The starting design is a 70-residue minibinder for a bacterial polymerase beta nucleotidyltransferase domain-containing protein.

Target sequence: MERRASVPGDAARRAASRAAELLAADRRVRLVYVFGSAADPARSAVGDVDLAVLADPPLSLDELGRRQADLAEATGAPIDLVSLNDAPIVLAHEVVEGGRCLFARDDDIETEFVTRTRTRYWDFAPYRETQWRLAGERQAERSRGS

Starting binder: MKVRFYLIIYDDGGRPLVFEFDKEIDSLKEIRKAYKEFVKEAADVIEEFKRKNPDEKFWVRIKMEFFESR

Computed backbone of the complex, before any changes:
Amino acid sequence: MERRASVPGDAARRAASRAAELLAADRRVRLVYVFGSAADPARSAVGDVDLAVLADPPLSLDELGRRQADLAEATGAPIDLVSLNDAPIVLAHEVVEGGRCLFARDDDIETEFVTRTRTRYWDFAPYRETQWRLAGERQAERSRGS
Amino acid sequence: MKVRFYLIIYDDGGRPLVFEFDKEIDSLKEIRKAYKEFVKEAADVIEEFKRKNPDEKFWVRIKMEFFESR
Repeated sequence: MERRASVPGDAARRAASRAAELLAADRRVRLVYVFGSAADPARSAVGDVDLAVLADPPLSLDELGRRQADLAEATGAPIDLVSLNDAPIVLAHEVVEGGRCLFARDDDIETEFVTRTRTRYWDFAPYRETQWRLAGERQAERSRGS
Repeated sequence: MKVRFYLIIYDDGGRPLVFEFDKEIDSLKEIRKAYKEFVKEAADVIEEFKRKNPDEKFWVRIKMEFFESR
């Protein structure tokens, strides 16, 4: 019998802050956000800690996964780490609007990224293709239940 | 305890493909080893996707969940 482990909201927020510090030590990292349920202060428990990173040059998939595993070991929380460099616009918009910036290498980087993301999203929104991301997350959750 | 890795592939059609990989571990100290095993399996899946979809742009996301038995 398996039970999905959950992370208390305070522990998730501390894990996100610690993870951001570790990510910021890499000079390639320009921005770190927490998003999803771990960014919501009203949540008493979460299933994972969602983090997003902007880097120059971009982190490879292998580097993202290695960092994800290292961060999970260091914080004790399950870590989701995504790259903002090539994220689908719906995901990037979710990060900007529902997340919190935990690290920016300089003040202008966050503002520029937020502005660009909002502009891209408004150009995209007339197509109403946002449901593909939500469906994917629902499918992942439903597969967990199987 | 168990770690469940998710490999999520998003293509231009916006339809996600989700693959699950379960790894048994004794403690979080083993999560890096479990990740390395997952990567080998995930690489095969990604290569098969590329072979079947050689001109498709796609995005990959890795998620994990922890499961406890006691």

None of these binders has been made or tested, so every structure and outcome is computed.

The binder's third strand, from Trp59 to Glu68, lies along the target and pairs backbone to backbone with the target's Arg3 and Ala5. Beside it, the binder's first helix rests on the target helix that carries Gly65, Arg66, Ala69 and Asp70. Each mutant is built from the best design so far and compared with it.

## Mutant 1: I62T

The binder's Ile62, in the third strand, sits against the target's Leu61 and Gln68 and makes a backbone hydrogen bond to Gln68. The modelled interface after I62T is plausibly less stable. Threonine only grazes the target's Gln68 and Asp80, suggesting that a smaller, more polar side chain cannot fill this spot. Isoleucine stays.

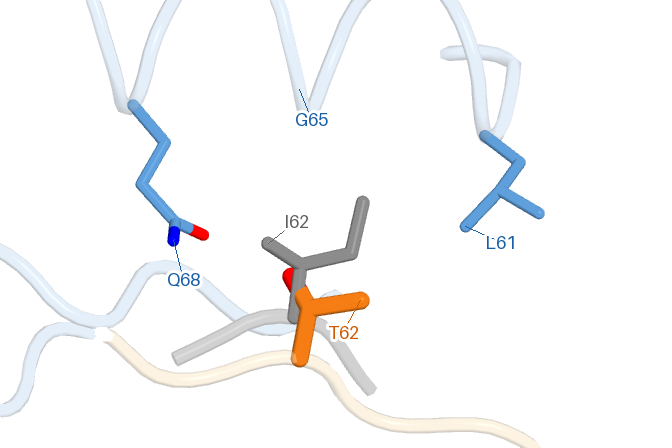
I62T beside the target's Leu61, Gly65 and Gln68, with the old side chain gray, the new one orange and target residues blue. These views use one predicted model apiece and draw its polar contacts as dashes; the description keeps to bonds found in a majority of the models.

## Mutant 2: W59Y

On the same strand, Trp59 lies against the target's Asp86 and Pro88 and hydrogen bonds to the Asp86 backbone. The W59Y variant is predicted to bind about as well as the best design so far. Tyrosine covers target residues Asp86 to Pro88 and bonds to the Ser83 backbone instead. Either polar aromatic seems to serve, and tryptophan is retained.

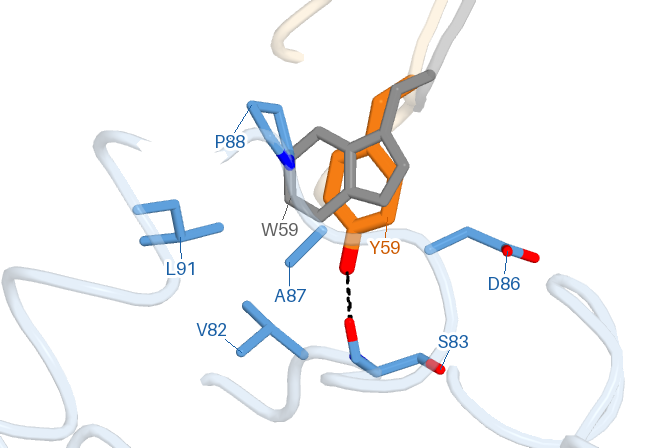
W59Y with the target's Ser83, Asp86, Ala87 and Pro88.

## Mutant 3: L28F and E68K

Binder loop residue Leu28 touches the target's Gly76, while Glu68 pairs with the backbone of the target's Arg3. Together, L28F and E68K weaken predicted binding and are dropped. Those contacts survive, and lysine also reaches the target's Ala5, but its positive charge sits near Arg3. Repulsion is a reasonable suspect, though the phenylalanine could also be responsible.

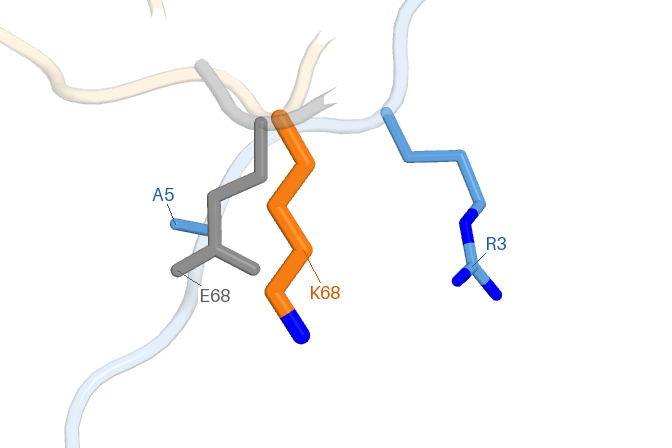
E68K next to the target's Arg3 and Ala5.

## Mutant 4: K2L and R61N

Lys2, in the binder's first strand, forms a salt bridge with the target's Glu2. Arg61, in the third, bridges to the target's Asp50 and Asp80 and leans on Val82. The prediction flags a possible large affinity loss for this pair. The mutant cannot be placed reliably on the target and is discarded. Losing the charge pairing probably matters, but the replacements cannot be judged separately.

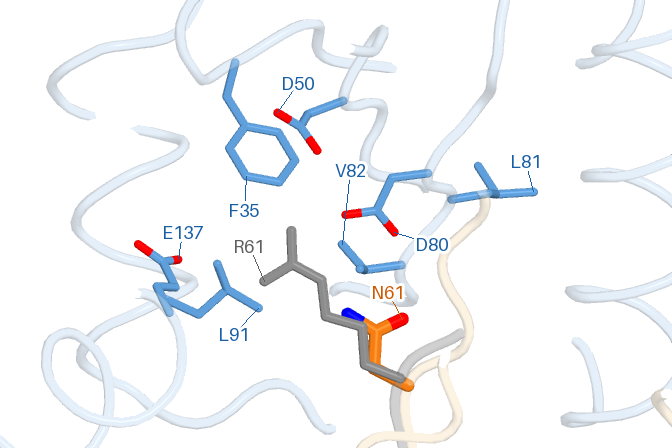
R61N, overlaid on the earlier design's pose, near the target's Asp50, Asp80 and Val82.

## Mutant 5: R32Y and F66R

Arg32, on the binder's helix, makes a salt bridge with the target's Asp70. Phe66, in the third strand, pairs with the backbone of the target's Ala5 and rests on Ala77 and Pro78. This mutant is expected to bind far less avidly than the best design so far. No dependable bound arrangement emerges, and neither replacement is kept. The cause could be the missing salt bridge, a charge on a nonpolar patch, or both.

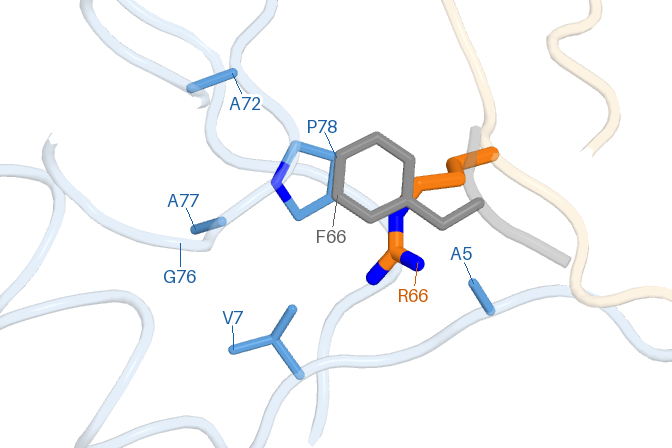
F66R among the target's Ala5, Ala77 and Pro78.

## Mutant 6: E20R and L28Q

Glu20, in the binder's second strand, has no lasting contact with the target, and Leu28 touches the target's Gly76. With E20R and L28Q, the modelled interface is plausibly more stable, and both are carried forward.

Arg20 makes no steady contact either, but Gln28 adds a hydrogen bond to the Gly76 backbone. The binder's Ile31 and Arg32 gain backbone hydrogen bonds to the target's Glu73, while its Lys63 loses packing against the target's Asp80. Better anchoring of the start of the helix may explain the gain, although Arg20 could contribute.

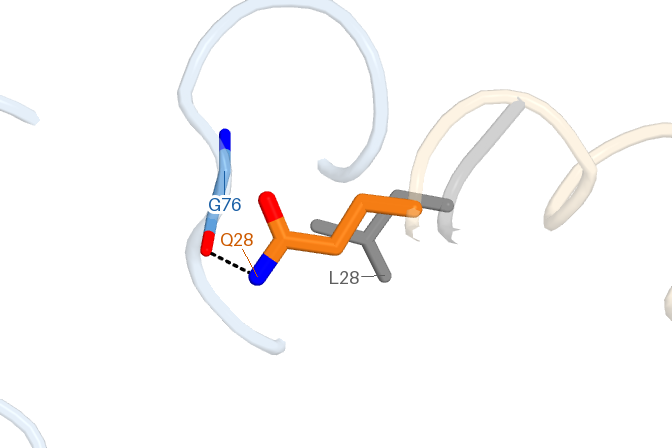
L28Q beside the target's Gly76.

## Mutant 7: K36E

Lys36, on the binder's helix, does not consistently touch the target. The K36E variant is predicted to be a stronger binder and becomes the best design so far. Glu36 only brushes the target's Arg66, so the benefit may come from placing a negative charge near that arginine. The binder's Arg32 now lies against Arg66 as well, and its Gln28 hydrogen bonds to the backbone of the target's Glu73.

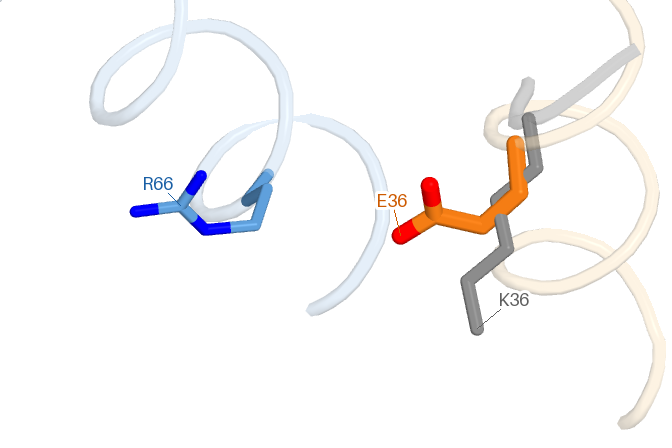
K36E near the target's Arg66.

## Mutant 8: F5W

Phe5, in the binder's first strand, has no regular partner on the target. F5W has essentially no effect on computed binding. Tryptophan hydrogen bonds to the target's Gln68, while the binder's Ile62 shifts its packing from Gln68 to the target's Leu61. The gains and losses may cancel, and phenylalanine stays.

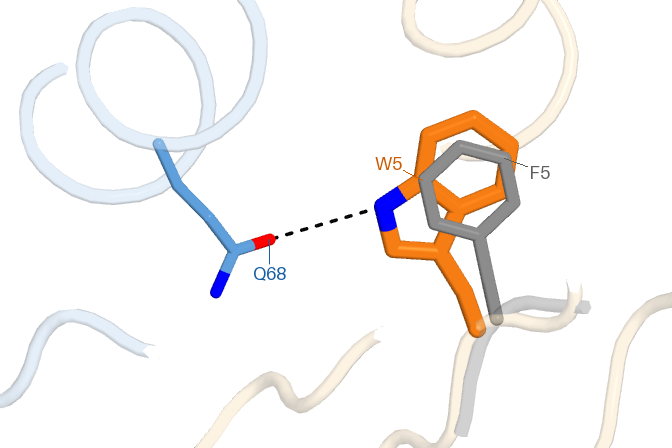
F5W with the target's Gln68.

## Mutant 9: E30Y

Glu30, in the loop before the binder's helix, just grazes the target's Glu73. The prediction marks E30Y as possibly neutral for affinity. Tyrosine makes the same faint contact, which suggests this position contributes little. The replacement is not adopted.

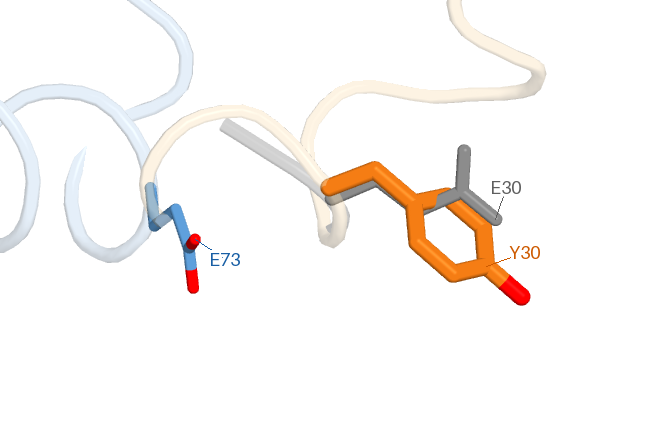
E30Y near the target's Glu73.

## Mutant 10: F67Y and E68W

The binder's Phe67 lies across the target's Glu2, Arg3 and Arg4. Its neighbour Glu68 pairs with the Arg3 backbone and by now also touches the target's Ala5. This mutant is expected to bind much as the best design so far does. Both new residues reproduce those contacts, which may be why little changes, although the binder's Lys2 loses packing against Glu2. Neither is kept.

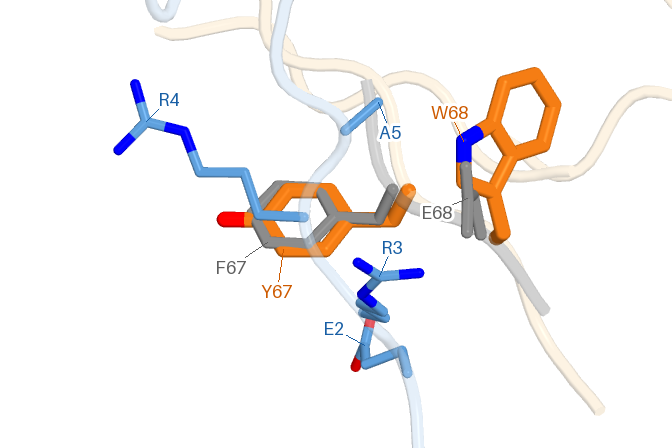
F67Y and E68W along the target's Glu2, Arg3, Arg4 and Ala5.

## Mutant 11: R70E

Arg70, at the binder's C terminus, rests against the target's Met1. After R70E, the modelled interface is plausibly as stable as before. Glutamate only skims the target's Met1 and Arg3. Tolerance of a charge reversal suggests that this end of the chain bears little load, and arginine remains.

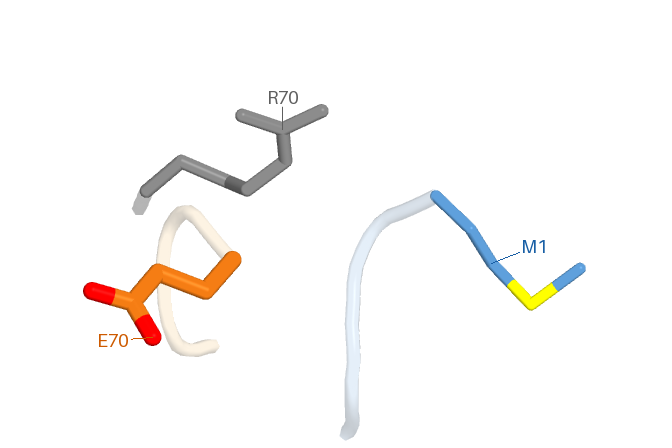
R70E by the target's Met1, with the old binder overlaid on the new pose.

## Mutant 12: Y35T

Tyr35, on the binder's helix, covers the target's Gly65, Arg66 and Ala69. The Y35T variant is predicted to be a far weaker binder and is set aside. Threonine still meets Gly65 and Ala69 but misses Arg66. The binder's Gln28 and Ile31 also lose their hydrogen bonds to the target's Glu73, and Ile31 comes off Ala72. A broad ring probably suits the shallow surface left by glycine and alanine, helping to seat the whole helix.

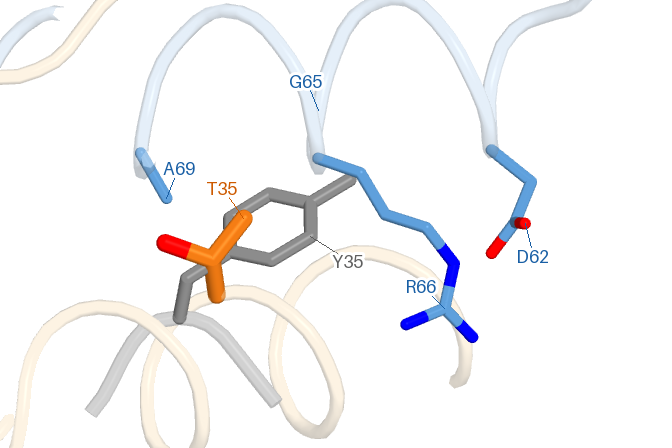
Y35T facing the target's Gly65, Arg66 and Ala69.

## Mutant 13: K29M and F66Q

Binder loop residue Lys29 lightly touches the target's Glu73, and Phe66 sits on the target's Ala77 and Pro78 while pairing with Ala5. K29M with F66Q greatly weakens predicted binding, so both are dropped. The mutant's position on the target is too uncertain to read contacts from. As with F66R, a polar residue displaces the ring from a nonpolar patch, making Phe66 the likelier cause, though it is never changed alone.

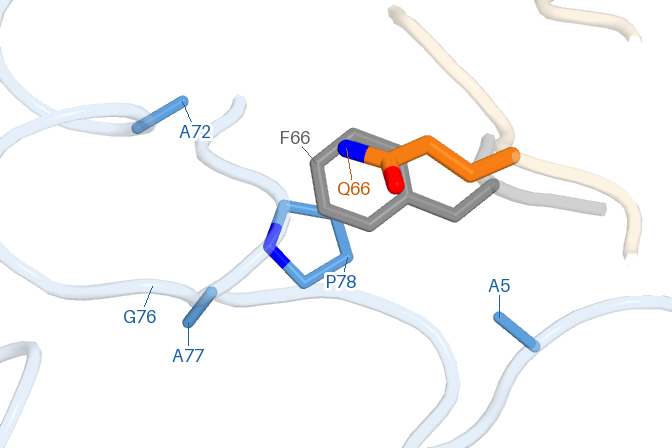
F66Q with the target's Ala5, Ala77 and Pro78.

## Mutant 14: I31M and R70K

Ile31, on the binder's helix, nestles against the target's Ala69, Ala72 and Glu73, with a backbone hydrogen bond to Glu73. The binder's Arg70 touches the target's Met1. Here the prediction flags a possible large loss of affinity, and the pair is rejected.

Met31 keeps only the packing against Glu73, Lys70 has no steady contact, and the binder's Gln28 loses its bond to Glu73. Since position 70 tolerated glutamate, a poor fit of the long, flexible methionine is the more likely explanation.

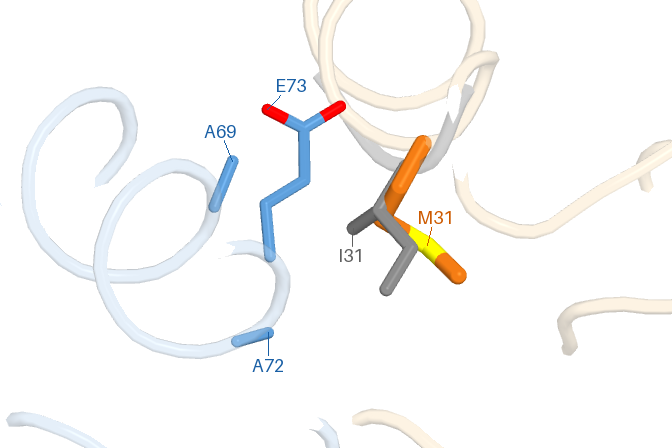
I31M against the target's Ala69, Ala72 and Glu73.

## Mutant 15: V39S and E68Y

Val39, on the binder's helix, makes no persistent target contact, while Glu68 pairs with the target's Arg3 and touches Ala5. This mutant is expected to bind more avidly than the best design so far, and both replacements are carried forward. Ser39 makes no persistent contact either, and Tyr68 has the same partners as glutamate. The contacts do not explain the gain or show which replacement provides it.

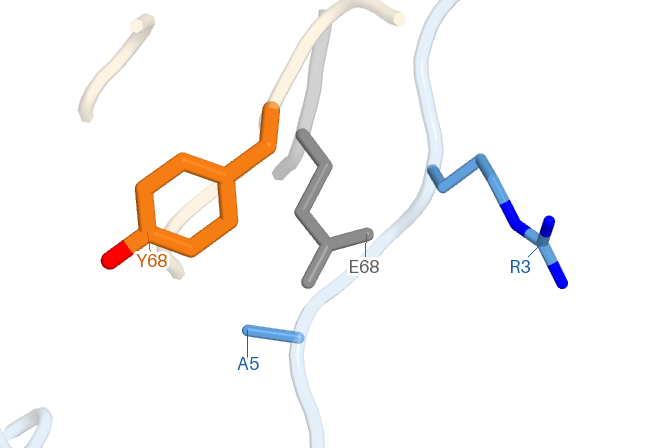
E68Y beside the target's Arg3 and Ala5.

## Mutant 16: R20E and I31L

R20E restores the original glutamate at a binder position with no steady target contact. I31L alters the residue resting on the target's Ala69, Ala72 and Glu73. The modelled interface is plausibly less stable, and neither replacement is kept.

Glu20 still has no partner, and Leu31 holds Ala72 and Glu73 but loses Ala69. The binder's Gln28 also loses its bond to Glu73, and its Arg32 no longer packs against the target's Asp70. The parallel with I31M suggests that isoleucine's shape matters, though R20E may share the blame.

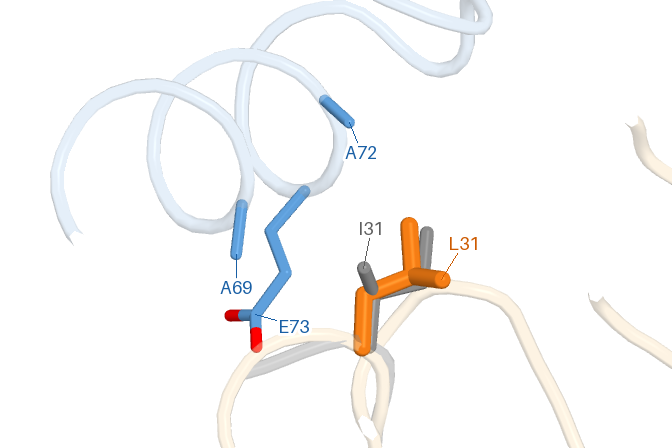
I31L with the target's Ala69, Ala72 and Glu73.

## What this target wants

The best design overall is mutant 15, which carries E20R, L28Q, K36E, V39S and E68Y. It is predicted to bind far better than the starting design, and its interface is modelled with confidence.

Final binder: MKVRFYLIIYDDGGRPLVFRFDKEIDSQKEIRKAYEEFSKEAADVIEEFKRKNPDEKFWVRIKMEFFYSR

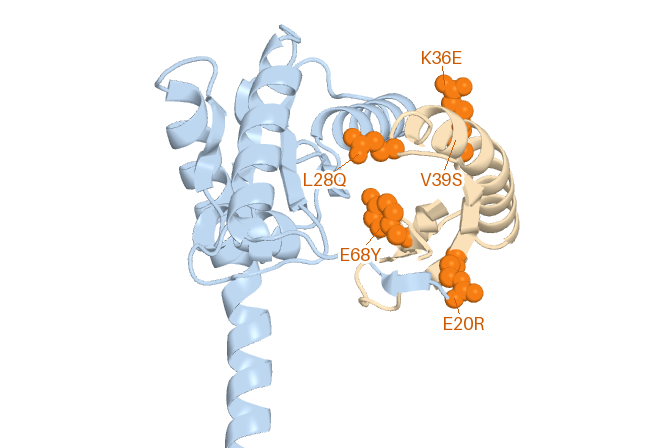
The final complex, with the target pale blue, the binder pale orange and side chains that differ from the start as orange spheres.

The predictions favor a binder that grips with a strand and a helix together. Along the strand, they favor tryptophan or tyrosine at 59 and nonpolar bulk at Ile62 and Phe66. The binder's Arg61 and Lys63 supply positive charge to the target's acidic Asp48, Asp50 and Asp80, and its Met64 packs against the target's Gln68, Ala72 and Pro78, though positions 63 and 64 are never varied. Position 68 keeps its backbone pairing with every side chain tried and is tyrosine in the best design.

Around the helix, they favor Ile31 and a broad ring at Tyr35 over the target's small helical residues, with glutamate at 36 near the target's Arg66. Glutamine at binder position 28, which can bond to the target's backbone, is also part of a favorable pair.

The clearest things to avoid are the small threonines tried at binder positions 35 and 62. Paired replacements also argue, less directly, against polar residues at 66, methionine or leucine at 31, removing the binder's salt-bridging positive charges, and placing lysine beside the target's Arg3.